Student: The target is a bacterial EAL domain protein, a regulatory protein for cyclic-di-GMP.

Target sequence: MIKGIEYTHAFQPIINIDAGKVVSYEVLLRGKHNEPPGFIFDQVPTESLMEFDQANRERAIKQASNLGLECSLNLNFTPGSILFEGGKYVEETIAVSQYHGIDAKQLVIEMTECEAINTASELSNVLNKLRRTGVTIALDDFGSGYAGLNLLVDVQPDLIKLDMYLLRNIDKNGPRQAIVRAIFDVCLDLGIDVLAEGVETEEEFDFLNKLGVSLYQGYLFAKPGFESFPPVSIQYLKR

Starting minibinder: SSKSKEEKKEEDKEEIAKLRLLLRILEKFRTALEEYKEENPGNISDEDLEWIESVEEKVKEGMEDAEEQIKEIRAK

Here is the predicted structure of the unmutated complex.
């Protein structure tokens, strides 16, 4: 039942401001005419979602390779897809990537805070096994709910992506500044990288950069490129 | 069961260590919010105060739960 669904991908750059370069692209599902992911997922029967999502990732990997990917690639997984048969889909993703010349160390496995909360202990065992392959584990939309703090301990991610709702107008929100500073300090102590997502204004960027955040994604830097790696605003690139 | 007594003791030590790490994380959040309130006495909007109190309540519940889990593990 997943046959005949037309889809493609957009790629959004993640930059390291200190290095002045793009260090990864996040894969974003799109319809053939740049429709958002919901347009495609609404066509997929619930019982086929995991199989579709795996096929979707494998197509994106091929597309990224054909575009000449030279950095990391961020791929979205649900906890259910990660847990399925002890990590089978992640292992298949690694194999497909290697077939297309993308090493496991270039892969970033993203899962959202809210999706991972109820399965964190089961995830820990599977992720520890998968981490031996060299993949990076990232928690996405972090800070949208307090319950995610357990995930830092149970999942032990390599990277967190601070939720854009938390960061919106952060330069003007004292209570949120205090929390984001605490999150950053915890991550620094634990050796977890911090990425600020959804950054739209220079004022938001300035606060986060002064705090010490070096990894960024958002419209301030570049919108997703439909079937392409889009250019990043030159003022954020060094040499 | 299939696990040795030594294996169960090692698992308990690891779980207590995880719970203690969580308590340190929660303490950082509690302290950050307390410091903000101390630095802005009487100068916090109703909306911000409601948000702060929501986070504080969840932090308190998390700390109490983690402390209780440690007690239960040690009582075995």
């Amino acid at each position: 039942m997943i046959k005949g669904i037309e889809y493609t991908h957009a790629f959004q750059p993640i930059i390291n401001i200190d290095a002045g370069k793009v260090v990864s692209y996040e894969v974003l599902l799109r319809g053939k005419h740049n429709e958002p992911p919901g347009f495609i997922f609404d066509q997929v029967p619930t019982e086929s979602l995991m199989e579709f999502d795996q096929a979707n990732r494998e197509r994106a990997i091929k597309q990224a390779s054909n575009l000449g990917l030279e950095c990391s690639l961020n791929l979205n997984f649900t906890p259910g897809s990660i847990l399925f048969e002890g990590g089978k889909y992640v292992e298949e993703t690694i194999a497909v990537s290697q077939y297309h010349g993308i090493d496991a160390k270039q892969l970033v496995i993203e899962m959202t805070e809210c999706e991972a909360i109820n399965t964190a202990s089961e995830l820990s065992n599977v992720l520890n096994k998968l981490r031996r392959t060299g993949v990076t584990i990232a928690l996405d939309d972090f800070g949208s709910g307090y319950a995610g703090l357990n995930l830092l301990v149970d999942v032990q991610p390599d990277l967190i992506k601070l939720d854009m709702y938390l960061l919106r107008n952060i330069d003007k929100n004292g209570p949120r500044q205090a929390i984001v500073r605490a999150i950053f300090d915890v991550c620094l102590d634990l050796g977890i990288d911090v990425l600020a997502e959804g950054v739209e204004t220079e004022e938001e960027f300035d606060f986060l950069n002064k705090l010490g955040v070096s990894l960024y994604q958002g419209y301030l830097f570049a919108k997703p490129g439909f079937e392409s790696f889009p250019p990043v605003s030159i003022q954020y690139l060094k040499r | 069961s299939s696990k040795s007594k030594e294996e169960k003791k090692e698992e308990d030590k690891e779980e207590i260590a995880k719970l203690r790490l969580l308590l340190r994380i929660l303490e950082k959040f509690r302290t950050a919010l307390e410091e903000y309130k101390e630095e802005n006495p009487g100068n916090i909007s109703d909306e911000d105060l409601e948000w702060i109190e929501s986070v504080e309540e969840k932090v308190k519940e998390g700390m109490e739960d983690a402390e209780e889990q440690i007690k239960e593990i040690r009582a075995k």

Tutor: The structures and binding effects are all computed rather than measured, so they may be mistaken.

Student: The first change is D48H, in the binder's second helix, where Asp48 rests against the target's Pro175. Is this design predicted to be a poorer binder than the starting one?

Tutor: No, a far better one, and it becomes our reference. His48 keeps Pro175 and also reaches the target's Asn173. Its broad, polar ring probably covers this junction of loop and helix better than a short carboxylate does.

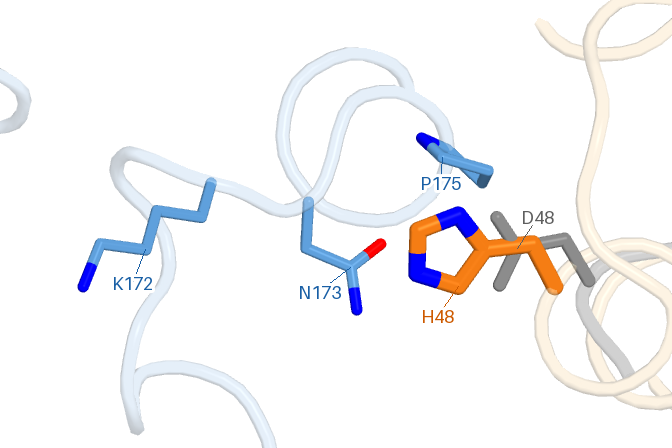
D48H near the target's Lys172, Asn173 and Pro175, with the old side chain gray, the new one orange and target residues blue. Throughout, dashed lines are the polar contacts of just the one model drawn; the description keeps to bonds found in a majority of the models.

Student: In the first helix, Lys28 grazes the target's Val186 and Asp189. Which better describes K28L, stronger or weaker?

Tutor: Much weaker, by prediction, so Lys28 stays. Leucine sits more closely against both residues, and the binder's Arg24 forms a salt bridge with Asp189, but its Leu22 and Leu26 lose the target's Leu149. A greasy group beside an acid may be unfavorable and shift the whole helix.

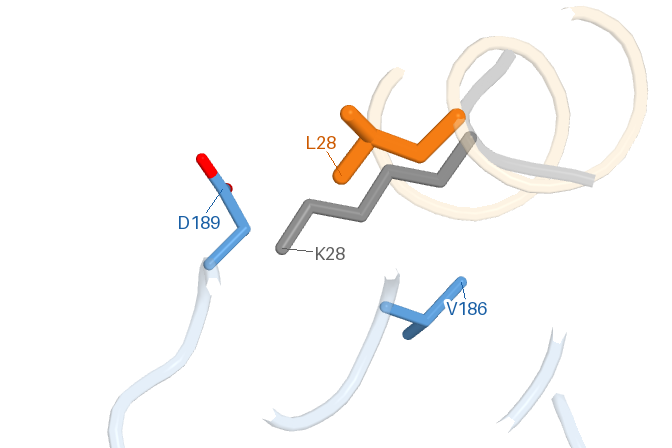
K28L by the target's Val186 and Asp189, with the old binder overlaid on the new pose.

Student: The binder's Ile25 lies against the target's Leu149 and Val186. Describe how I25V binds compared with the reference.

Tutor: It is modelled to bind far more weakly, and we keep isoleucine. Valine touches the same pair, while the binder's Phe29 loses the target's Tyr146. One carbon fewer plausibly loosens the hydrophobic packing.

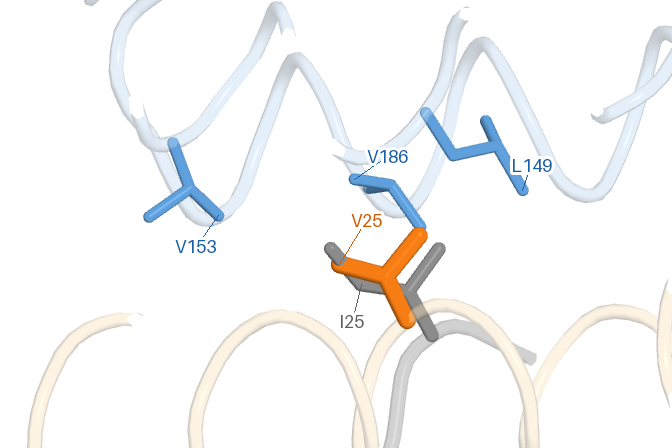
I25V among the target's Leu149, Val153 and Val186.

Student: His48 touches the target's Asn173 and Pro175. Does H48N represent an improvement?

Tutor: No, a large predicted regression, so His48 remains. Asparagine holds only Pro175, as aspartate did, and Phe29 again loses Tyr146. Polarity alone seems insufficient without the ring's reach.

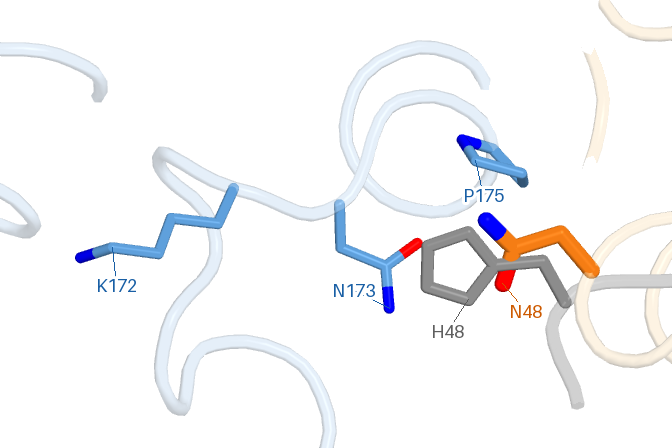
H48N beside the target's Lys172, Asn173 and Pro175.

Student: Leu33, in the first helix, contacts the target's Ile179. Is L33V likely to make the binder stickier?

Tutor: No, likely less sticky, and the reference stands. Valine only brushes Ile179, and the binder's Ile25 and Phe29 lose Leu149 and Tyr146, respectively. The shorter side chain apparently cannot span the gap.

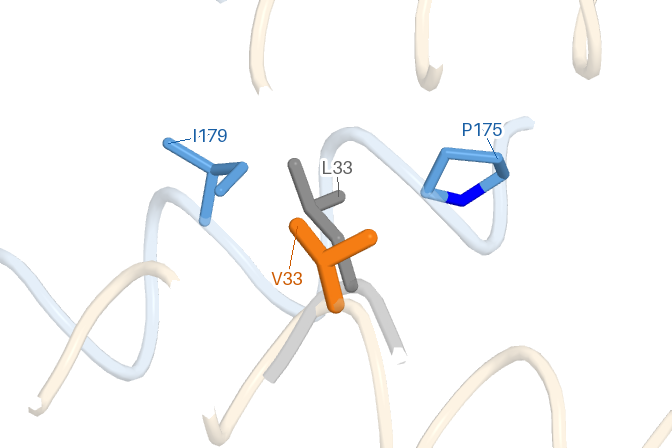
L33V near the target's Pro175 and Ile179.

Student: Next is F29L+G62L. Phe29 meets the target's Tyr146, Leu149, Ile179, Ala182 and Ile183, while Gly62, in the second helix, has no lasting target contact. Is this a poorer binder?

Tutor: No, it is predicted to be better, and both changes enter the reference. Leu29 retains Leu149, Ile179 and Ala182, and Leu62 skims Tyr146, Ala147 and Leu149, though the binder's Ile25 and Leu26 lose Leu149. Leucine may fit the patch better at 29, or steady the helix at 62. This design cannot separate the two.

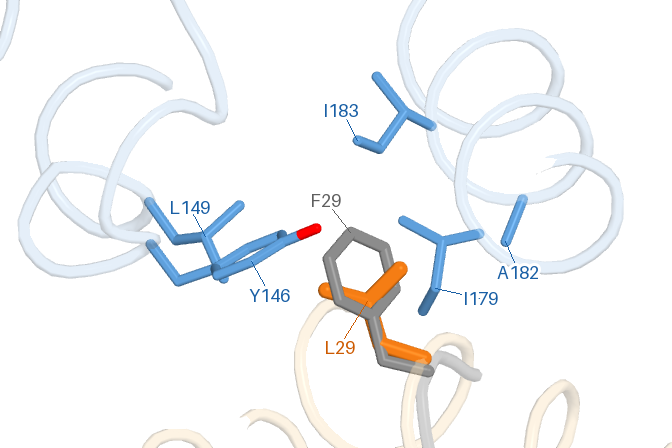
F29L among the target's Tyr146, Leu149, Ile179, Ala182 and Ile183.

Student: Val59, also in the second helix, makes no consistent target contact. Is V59L stronger or weaker?

Tutor: Stronger in the predictions, making it the new reference. Leu59 just reaches the target's Leu149, and the binder's Leu26 regains that residue. The longer side chain may complete a hydrophobic cluster, and leucine also generally suits helices better than valine.

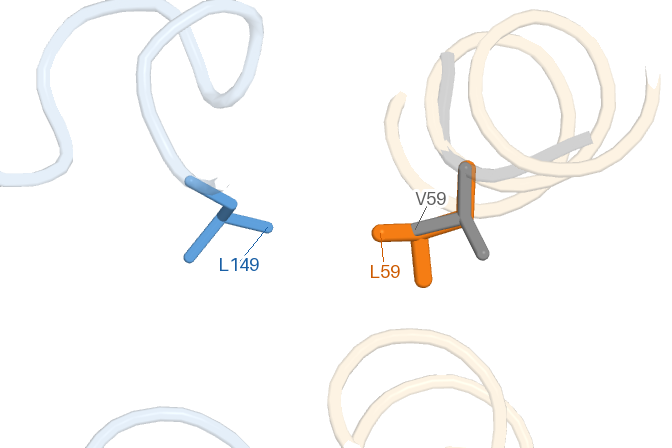
V59L next to the target's Leu149.

Student: Leu26, in the first helix, now leans on Leu149. How does L26Y compare?

Tutor: It is expected to bind about as the reference does, so Leu26 stays. Tyrosine keeps the contact, Ile25 regains Leu149, and Leu29 trades Leu149 for Tyr146. These rearrangements seem to cancel out.

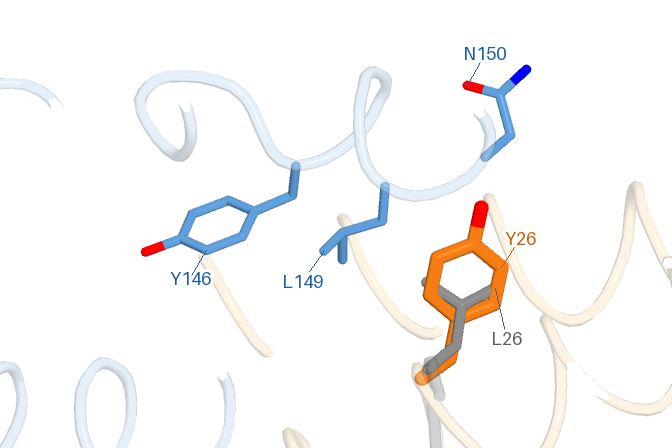
L26Y near the target's Tyr146, Leu149 and Asn150.

Student: What about E14L+L26Y? Glu14, in the first helix, has no regular target partner, and Leu26 touches Leu149. Is the pair an improvement?

Tutor: No, predicted binding is neither better nor worse, and neither change is kept. The contacts shift as with L26Y alone. Leu14 finds no partner either, which probably explains why it adds nothing.

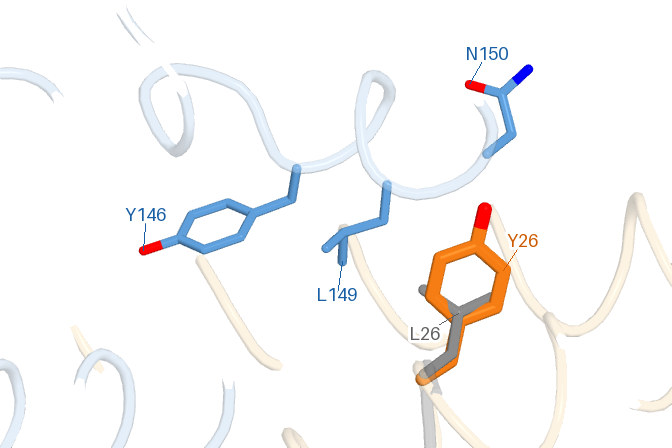
The L26Y change of E14L+L26Y, near the target's Tyr146, Leu149 and Asn150.

Student: Lys58, in the second helix, lies along the target's Tyr146. Is K58E likely to be stickier?

Tutor: No, likely unchanged, so lysine stays. Glu58 keeps that contact and adds a hydrogen bond to the backbone of Tyr146. The binder's Leu29 and Leu59 also gain Tyr146, while Leu26 loses Leu149. Either charge seems acceptable, and the new bond may merely replace one to water.

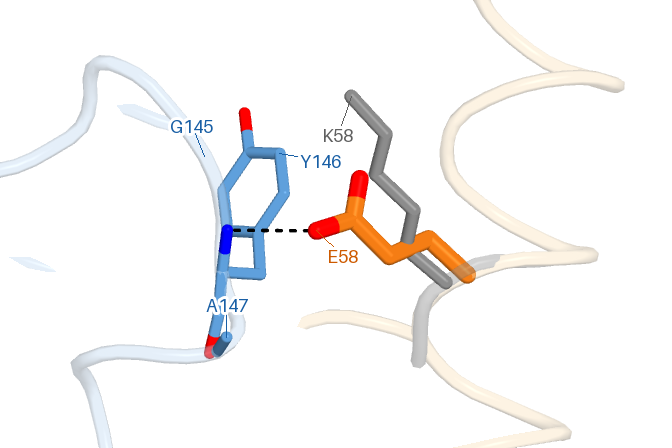
K58E beside the target's Gly145, Tyr146 and Ala147.

Student: Glu50, in the same helix, has no stable contact with the target. Is E50A a poorer binder?

Tutor: No, an equivalent one as modelled, and the reference holds. Alanine makes no contact either, so this position probably contributes little.

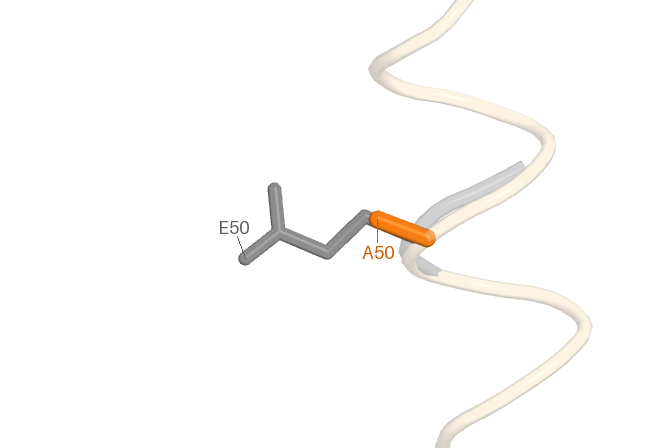
E50A, with no target residue close enough to show.

Student: Arg20, in the first helix, also lacks a persistent target contact. Is R20Q stronger or weaker?

Tutor: Neither; it is computed to bind equivalently, and we keep Arg20. Glutamine likewise stays clear of the target. The binder's Glu15 comes near the like-charged Asp154 of the target, at no evident cost.

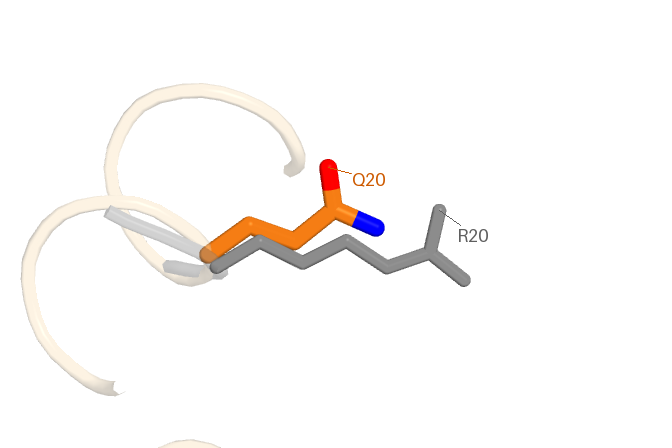
R20Q, with no target residue near enough to draw.

Student: In the reference, Leu29 nestles against the target's Leu149, Ile179, Ala182 and Ile183. How does L29F bind?

Tutor: More weakly, by prediction, so Leu29 stays. Phenylalanine touches the same four residues, so the contacts don't explain the loss, though its rigid ring may fit less comfortably. This reversal suggests that F29L contributed to the earlier paired gain, while G62L's share remains unknown.

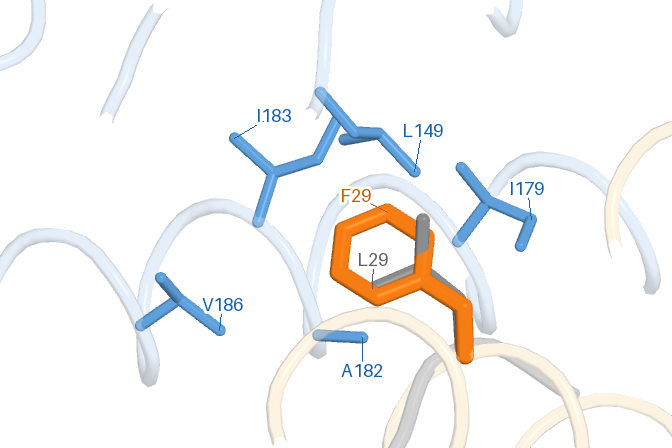
L29F among the target's Leu149, Ile179, Ala182, Ile183 and Val186.

Student: Does L29V, replacing that same leucine and its four partners' contacts, improve binding?

Tutor: No, it is a predicted regression and is dropped. Valine only grazes Leu149, Ile179 and Ala182, and misses Ile183. The patch seems to favor leucine's intermediate size, with valine too short and phenylalanine perhaps too bulky.

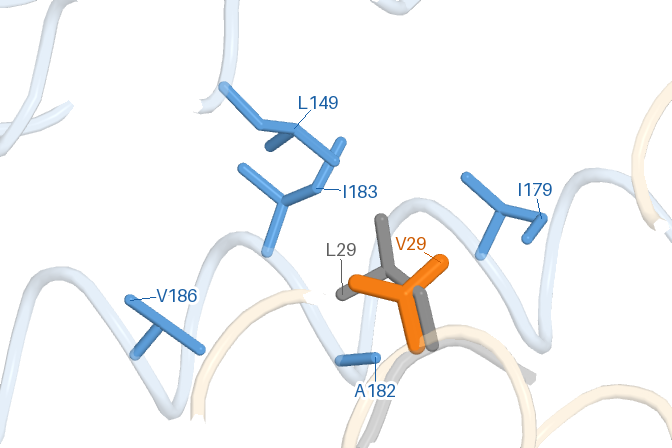
L29V among the target's Leu149, Ile179, Ala182, Ile183 and Val186.

Student: Back to His48, against the target's Asn173 and Pro175. Is H48V likely to be stickier?

Tutor: No, likely far less sticky, so histidine remains. Valine keeps only Pro175. The binder's Lys28 gains the target's Ala182 and Asp185, but Lys18, Leu22 and Leu26 lose Val153, Asn150 and Leu149, respectively. Aspartate, asparagine and valine all miss Asn173, which suggests that reaching it helps anchor the binder.

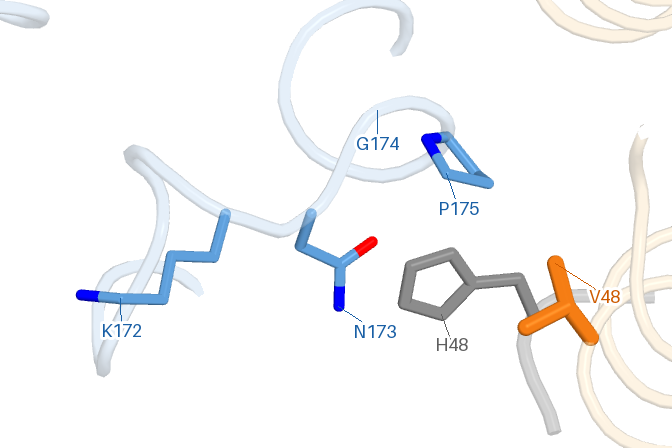
H48V beside the target's Lys172, Asn173, Gly174 and Pro175.

Student: Ile52, one helical turn along, also touches Pro175. Is I52Y a poorer binder?

Tutor: Yes, a far poorer one in the predictions, and Ile52 stays. Tyrosine still touches Pro175, so the contacts offer no explanation. Its large ring may crowd the neighboring side chains.

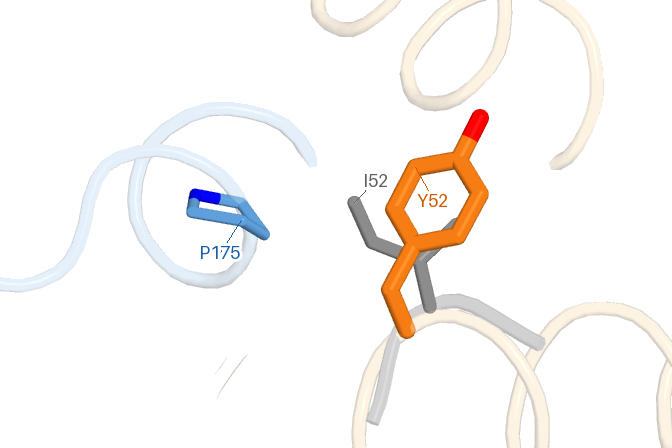
I52Y against the target's Pro175.

Student: Which design is best overall?

Tutor: The one carrying D48H+F29L+V59L+G62L. It is predicted to bind far better than the starting design, with a confidently modelled interface.

Final sequence: SSKSKEEKKEEDKEEIAKLRLLLRILEKLRTALEEYKEENPGNISDEHLEWIESVEEKLKELMEDAEEQIKEIRAK

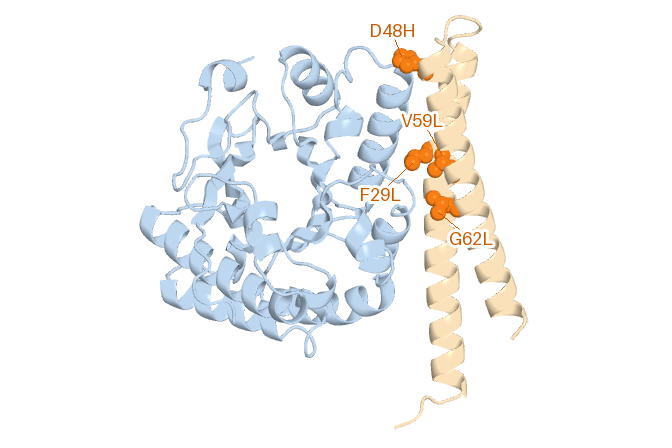
The final complex, with the target pale blue, the binder pale orange and the side chains that differ from the start as orange spheres.

Student: What does this target want from a binder?

Tutor: The predictions favor closely fitted aliphatic side chains over its hydrophobic face: Ile25 on the target's Val186, Leu33 on Ile179, and Leu29 among Leu149, Ile179, Ala182 and Ile183. Leu59 helps near Leu149, and Leu62 meets Ala147, although its own benefit is unproven. At the target's Pro175, they favor a compact Ile52 and a histidine at 48 that also reaches Asn173. The binder's Leu21, Leu22, Tyr36 and Trp51 also line the interface, but are untested.

The predictions argue against valine at binder positions 25, 29 and 33, aromatic rings at 29 and 52, short side chains at 48, and leucine in place of Lys28 beside the target's Asp189. The changes tried at 14, 20, 26, 50 and 58 make little predicted difference. Fit appears to matter more than simply adding contacts.